User: The target is the type III secretion chaperone SycN from Pseudoalteromonas: MTDWLESSLDGFLAKLGLPMQPWQSSPHLSLQFDGDITCEISVLDSQLMVSFLTPIVLSSQTQVLAYLTKMNPIHFQKGQFFRYHWYQNQAIVQLNLAHEEVTEIALEQAFTALLNESQTIKAL

The starting nanobody, numbered sequentially along its chain, is: QVQLQQSGGGLVQAGGSLRLSCAASGRVSSSYNYGWFRQAPGKEREFVGGIRSRYGLKTYADSVRGRFTISRDDAKATVYLQMNSLKPEDTAVYYCATSNTIGAFYLADEYDIWGQGTQVTVSS

Here is the predicted structure of the unmutated complex.
């Protein structure tokens, strides 16, 4: 089971052109994207947590906070149940997968959905 | 045919900053991936960082993580390398490179087209 999870994660990373990760000793990975968007992947005891963090700029703060408040704590978007919240100047959209549900396809679907939602938030 | 023109290097004191530019010309598309490499005298060329067209994903060598930032301006077909907190060990000729398709960011052989190189010298 642990080998399956690591294999799926590293297979997905390879599709992104990234090296394998030592998930056993370092169960967290942070990825950077254009627009100051960050993805954080955490391997927890029973699930994988994928979080996208998007900066909230002053000029759109009212619109973004209204949106996040409407969606918080959980909302169905683009075929997924996303958790929404914020901390300081970062909008946070999150998705959790049980370890046995993690596949390369599930990760690609999760990444695509989360990144698209983060870009929608950034454009408010 | 695509060509890369580099600019922005020079001499700077340790702790300082420089911004390198890499302007693409010719039949450039949004599908091009960009990498920055450097080569110090007597050493092999090493990967510094890259940006993949897919998702706008960025990655950096461990030696520069947190100090260097890659950005791009698609309208100008230009990629930038912002180098902060420079150290004498950063002294090298810096190259930008691009390719329409790549597997691994960090492998120089994945890149088809190379800029002419820009000297960066960091004095102690």
């Amino acid at each position: 089971m642990t080998d399956w999870l690591e294999s799926s994660l590293d297979g997905f990373l390879a599709k992104l052109g990234l090296p394998m990760q030592p998930w056993q000793s370092s169960p967290h990975l942070s990825l950077q994207f254009d627009g100051d968007i960050t993805c954080e992947i955490s391997v927890l005891d029973s699930q994988l947590m994928v979080s996208f963090l998007t900066p909230i700029v002053l000029s759109s703060q009212t619109q973004v906070l209204a949106y996040l408040t409407k969606m918080n704590p959980i909302h169905f978007q683009k075929g997924q149940f996303f958790r929404y919240h914020w901390y300081q100047n970062q909008a946070i959209v999150q998705l959790n997968l049980a370890h046995e549900e993690v596949t390369e396809i599930a990760l690609e679907q999760a990444f695509t959905a989360l990144l698209n939602e983060s870009q929608t938030i950034k454009a408010l | 045919q695509v060509q890369l023109q580099q600019s922005g290097g020079g001499l700077v004191q340790a702790g300082g900053s420089l911004r390198l530019s890499c302007a693409a010309s010719g039949r450039v598309s949004s599908s091009y991936n960009y990498g920055w490499f450097r080569q110090a005298p007597g050493k092999e060329r090493e990967f510094v960082g890259g940006i993949r067209s897919r998702y706008g994903l960025k990655t950096y060598a461990d030696s520069v993580r947190g100090r260097f930032t890659i950005s791009r301006d698609d309208a100008k077909a230009t990629v930038y390398l912002q180098m902060n907190s420079l150290k004498p060990e950063d002294t090298a000729v810096y190259y930008c490179a691009t390719s329409n398709t790549i597997g691994a960011f960090y492998l120089a052989d994945e890149y088809d087209i190379w800029g002419q190189g820009t000297q960066v010298t960091v004095s102690s």

Advisor: All structures and binding effects discussed here are computed, not measured.

User: The binder's L57, in CDR2, rests against the target's L16, L18, L31 and F33. Does L57V confer improved recognition of the target?

Advisor: No, predicted recognition worsens sharply. The variant has no reliable docked position. Valine is shorter and branches next to the backbone, so it probably cannot fill this hydrophobic patch as leucine does.

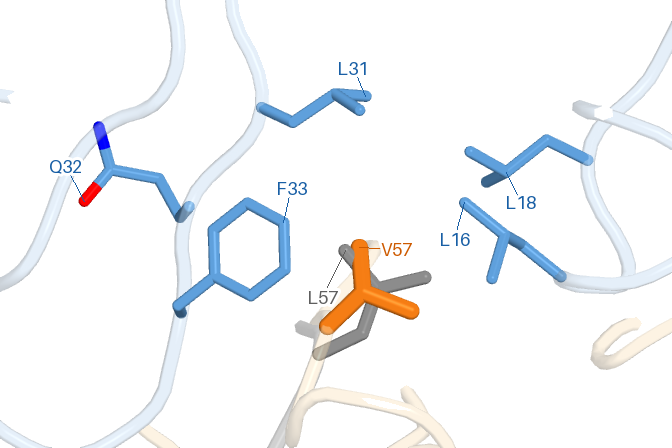
L57V near target L16, L18, L31 and F33, with the old side chain gray, the new one orange and target residues blue. Dashes in these pictures mark polar contacts in a single prediction; some don't hold up in repeat predictions, and the text doesn't count them.

User: R54 in CDR2 forms a salt bridge with the target's E108. For binding, is R54E an upgrade or a downgrade?

Advisor: Neither; the prediction is a sideways move. E54 makes no lasting contact, and the binder's R52 loses its hydrogen bond to the backbone of target L16. Tolerance of a charge reversal suggests the salt bridge contributes little.

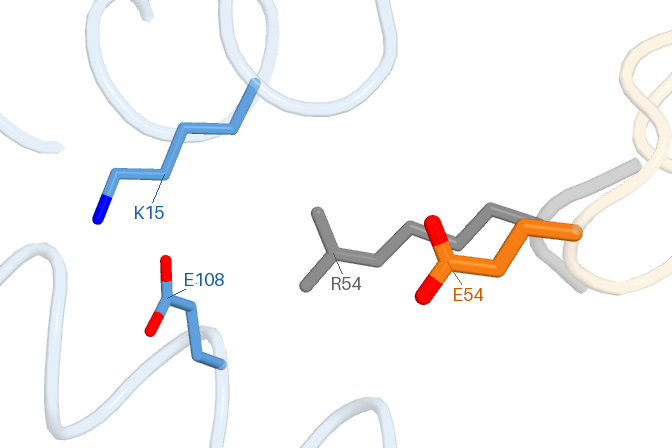
R54E with target K15 and E108.

User: Besides making that hydrogen bond in the incumbent, R52 in CDR2 leans on L16. Tell me if R52T compromises binding.

Advisor: Yes, predicted binding is severely compromised. No convincing complex emerges. Threonine likely lacks the reach to cover L16 or bond to its backbone.

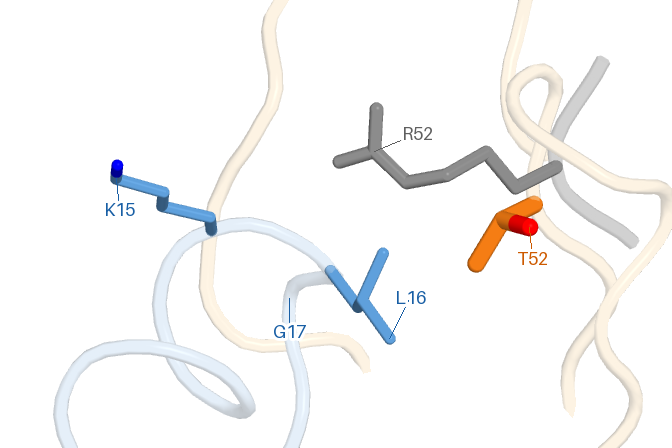
R52T with target K15, L16 and G17.

User: F105 in CDR3 lies against G17 in a target loop. Is the F105I variant a weaker or stronger partner?

Advisor: Apparently neither, as modelled. I105 makes a backbone-to-backbone hydrogen bond with G17, and the aromatic ring seems dispensable when another sizeable hydrophobic group replaces it.

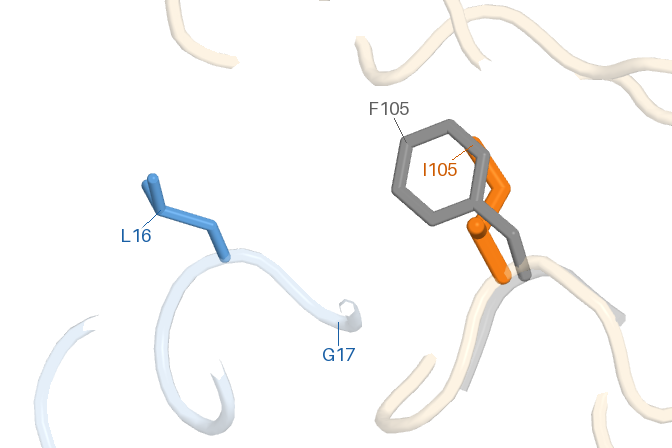
F105I with target L16 and G17.

User: How is the thermodynamic favourability of binding affected by L57I, at the leucine touching target L16, L18, L31 and F33?

Advisor: It is predicted to go down. I57 keeps L16 and F33 but misses L18 and L31, while the binder's R54 settles against L16. Isoleucine matches leucine in size, so the position of the branch probably matters.

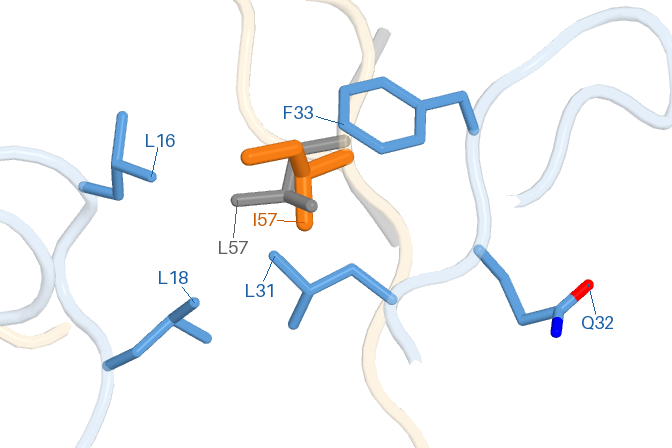
L57I with target L16, L18, L31 and F33.

User: Does F105Q, replacing the ring that sits on the target's G17, improve recognition?

Advisor: No, computed recognition is much worse, and the binder's placement becomes uncertain. Since isoleucine is tolerated, the likely problem is putting a polar amide where a nonpolar group is needed.

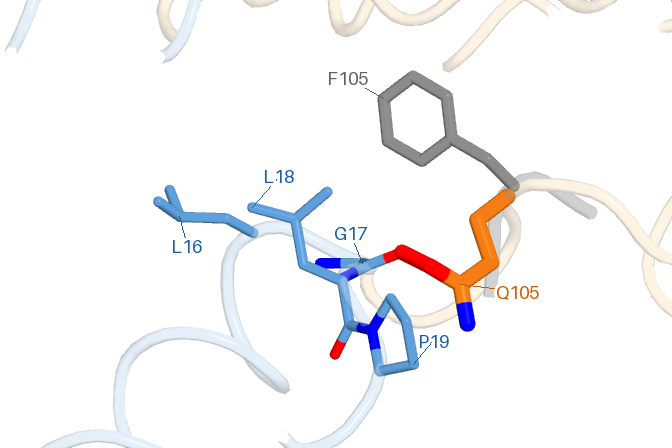
F105Q with target L16, G17, L18 and P19.

User: Is L57W, in the patch formed by target L16, L18, L31 and F33, an upgrade or a downgrade?

Advisor: A large predicted downgrade. The variant finds no dependable binding arrangement. Tryptophan is plausibly too bulky for a space that suits leucine.

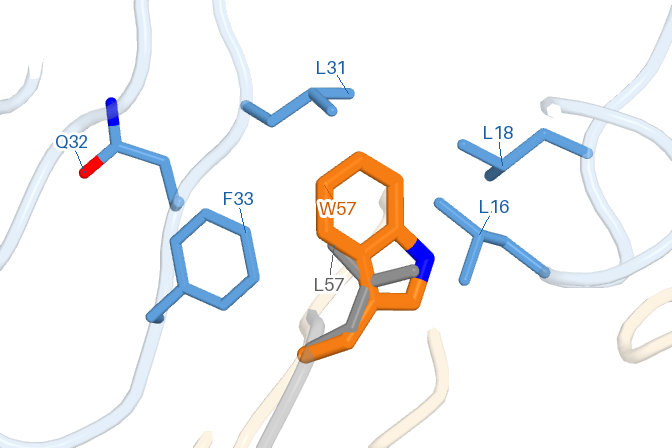
L57W laid onto the earlier design's pose, with target L16, L18, L31 and F33.

User: Tell me if R52I compromises binding, given arginine's packing and hydrogen bond with target L16.

Advisor: Yes, modelled binding is compromised, though less than with threonine. I52 still touches L16 but cannot make the hydrogen bond. Elsewhere, the binder's F105 gains target L18 and its K58 loses target F33. Nonpolar coverage of L16 may replace part of what arginine supplies.

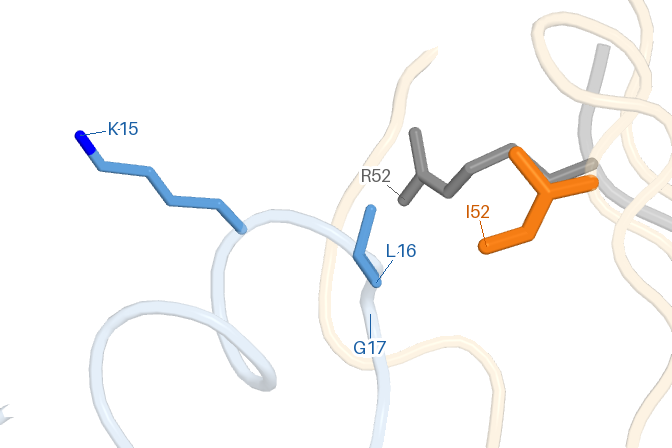
R52I with target K15, L16 and G17.

User: L57F puts a phenyl ring where leucine meets target L16, L18, L31 and F33. Is this variant a weaker or stronger partner?

Advisor: Far weaker, it appears from the prediction, with no trustworthy pose to inspect. A flat, rigid ring may fit this patch poorly despite being hydrophobic.

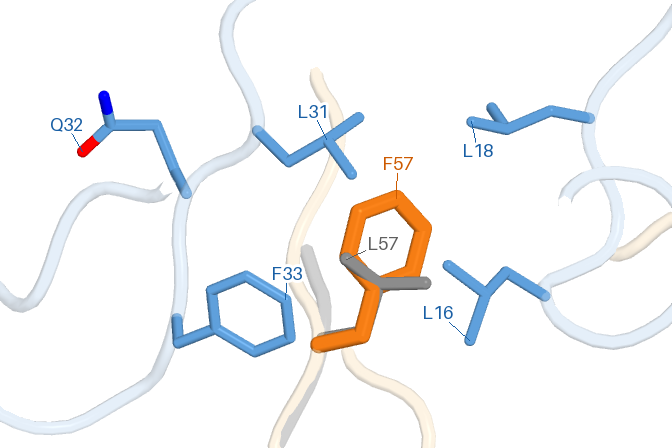
L57F with target L16, L18, L31 and F33.

User: Y106 in CDR3 rests on the target's P19. How does Y106L affect the favourability of binding?

Advisor: The computed favourability falls. L106 has no stable contact, although the binder's I51 now meets target D34 and its R54 meets L16. Aromatic rings often pack well on proline, and losing that pairing may contribute.

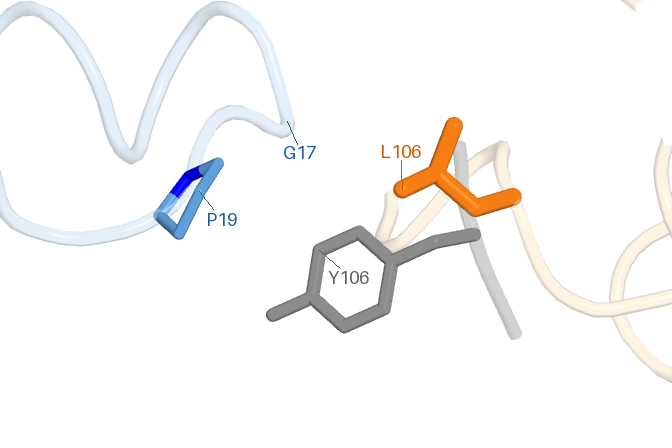
Y106L with target G17 and P19.

User: S53 in CDR2 has no persistent contact with the target. Does S53L improve recognition?

Advisor: Yes, predicted recognition improves, and this variant becomes the incumbent. L53 makes no persistent contact either. The binder's F105 gains target L18, while R52 stops packing on L16, R54 loses its salt bridge to E108 and Y55 leaves F33. These contacts don't explain the gain; an indirect effect on the shape of CDR2 is possible.

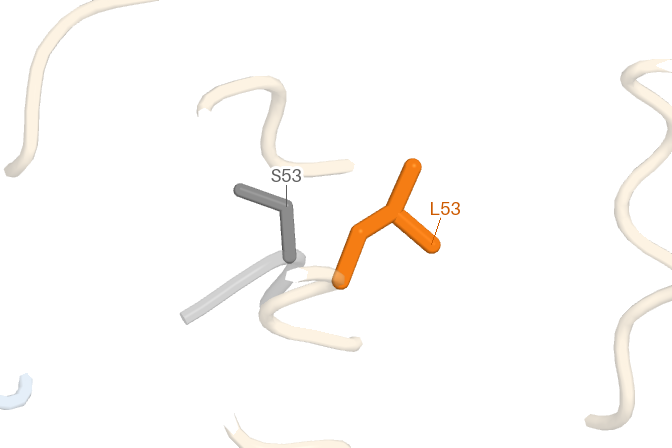
S53L, with no target residue close enough to be drawn.

User: With S53L in place, L57 touches target L16 and F33. Is L57E an upgrade or a downgrade?

Advisor: A steep downgrade in the prediction, leaving no well-defined complex. Burying a carboxylate among hydrophobic side chains probably costs too much in lost hydration.

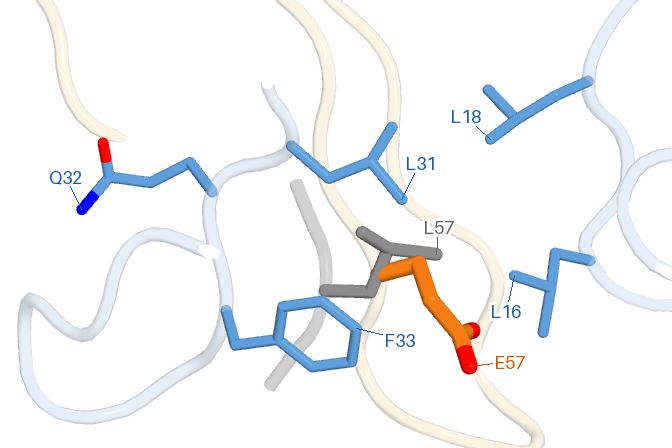
L57E with target L16, L18, L31 and F33.

User: G103 in CDR3 only grazes the target's G17. Tell me if G103D compromises binding.

Advisor: Yes, binding is expected to suffer. D103 merely brushes target A14 and G17. It may bring a charge without a partner, or restrict a loop shape that glycine allows.

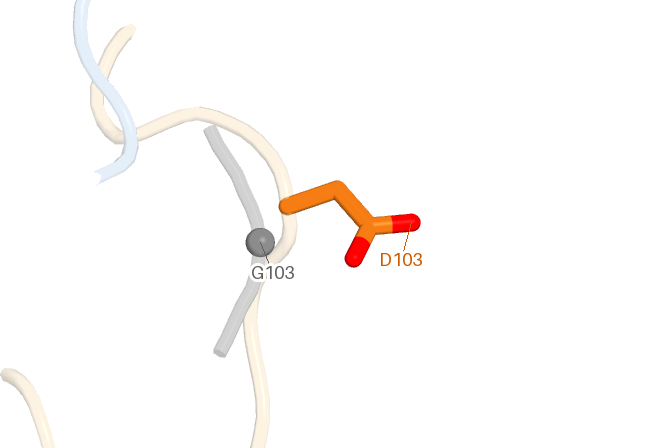
G103D, with no target residue close enough to be drawn.

User: Is the Y106N variant, which replaces the tyrosine on target P19, a weaker or stronger partner?

Advisor: Apparently neither, by prediction. N106 has no regular contact, so packing on P19 is not essential here and may not explain the Y106L result. A polar residue might suit an exposed position better than leucine, though the two swaps have different backgrounds.

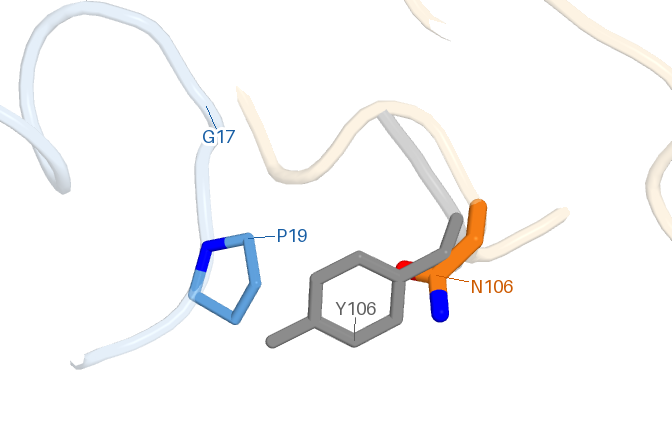
Y106N with target G17 and P19.

User: In the incumbent, K58 of CDR2 makes a backbone-to-backbone hydrogen bond with the target's Q32. How does K58L affect the favourability of binding?

Advisor: It is predicted to go up, so K58L joins S53L in the incumbent. L58 keeps the hydrogen bond and lies against Q32, F33 and D34 on a target strand. The starting lysine also touches these residues and forms a salt bridge with D34, but not once S53L is present. Leucine probably gives steadier nonpolar coverage than the flexible lysine.

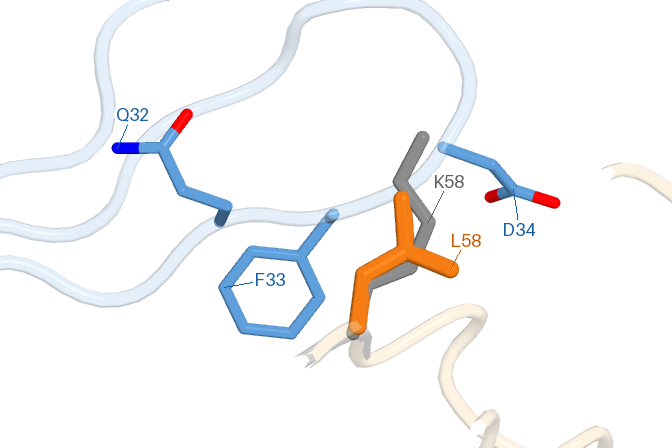
K58L with target Q32, F33 and D34.

User: I51 in CDR2 scarcely reaches the target's D34. Does I51W improve recognition?

Advisor: No, modelled recognition worsens greatly. W51 still only skims D34, and the binder's L57 loses target L16. The large ring may distort CDR2 and shift that leucine.

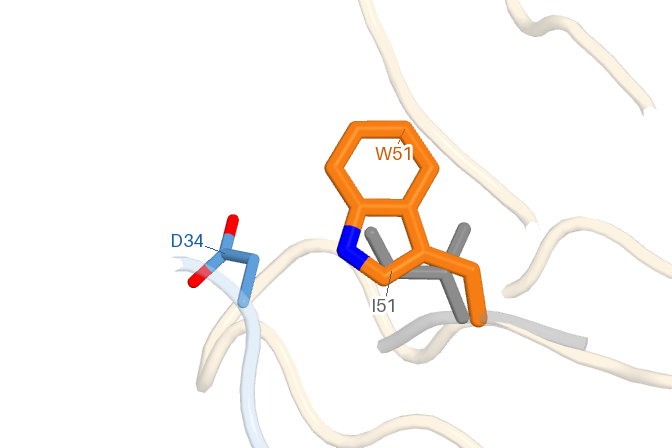
I51W with target D34.

User: N33 in the binder's CDR1 makes no consistent target contact. Is N33D an upgrade or a downgrade?

Advisor: Neither, according to the prediction. D33 also stays clear of the target, which is probably why the added charge matters little.

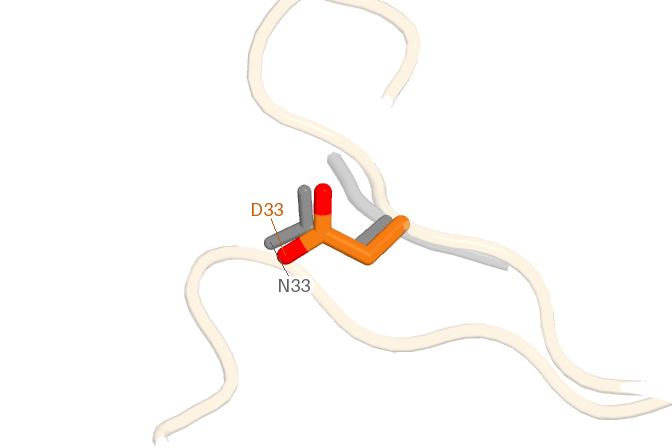
N33D, with no target residue close enough to be drawn.

User: With both S53L and K58L present, L57 contacts target L16 and F33. Tell me if L57F compromises binding in this setting.

Advisor: Yes, predicted binding is badly compromised here too. F57 does reach L16, L18, L31 and F33, while the binder's F105 loses L18. The contacts alone don't account for so large a drop, but the ring may crowd the interface.

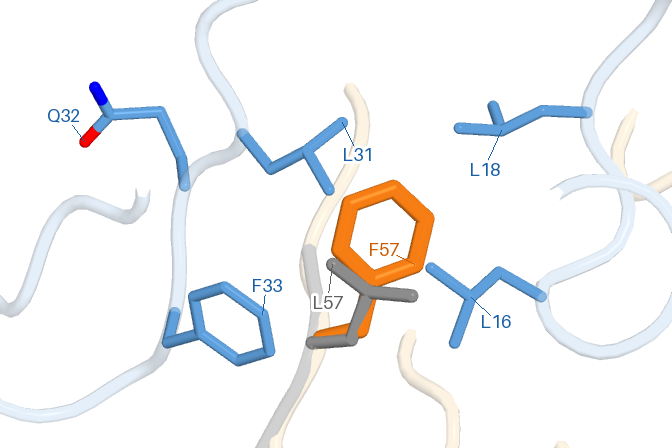
L57F with target L16, L18, L31 and F33.

User: Which design is best overall, and what does this target want?

Advisor: The best carries S53L and K58L. It is predicted to bind far better than the start, with moderate confidence in the modelled interface. Its sequence is: QVQLQQSGGGLVQAGGSLRLSCAASGRVSSSYNYGWFRQAPGKEREFVGGIRLRYGLLTYADSVRGRFTISRDDAKATVYLQMNSLKPEDTAVYYCATSNTIGAFYLADEYDIWGQGTQVTVSS

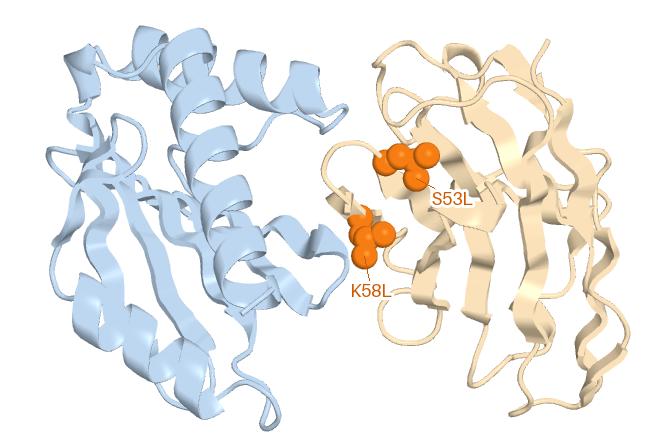
The whole final complex, with the target pale blue, the binder pale orange and the side chains that differ from the start as orange spheres.

The predictions favour an interface led by CDR2, covering the target's hydrophobic patch around L16 and F33 and pairing with the neighbouring strand. Binder position 57 needs leucine, as every smaller, differently branched, aromatic or charged replacement tried does worse. Position 58 prefers leucine to lysine along target Q32 to D34, and position 53 prefers leucine to serine, apparently indirectly. Arginine at 52, bonding to the backbone of target L16, beats isoleucine and especially threonine.

Other modelled contacts are untested by swaps: the binder's Y55 covers target L16, F33, F111 and L115, G56 makes a backbone hydrogen bond with D34, and framework R72 forms a salt bridge with D34.

In CDR3, the predictions favour a hydrophobic side chain at 105 beside target G17 and L18, and accept tyrosine or asparagine at 106. Binder positions 33 and 54 tolerate an acidic residue. They argue against tryptophan at 51, aspartate at 103, glutamine at 105 and leucine at 106.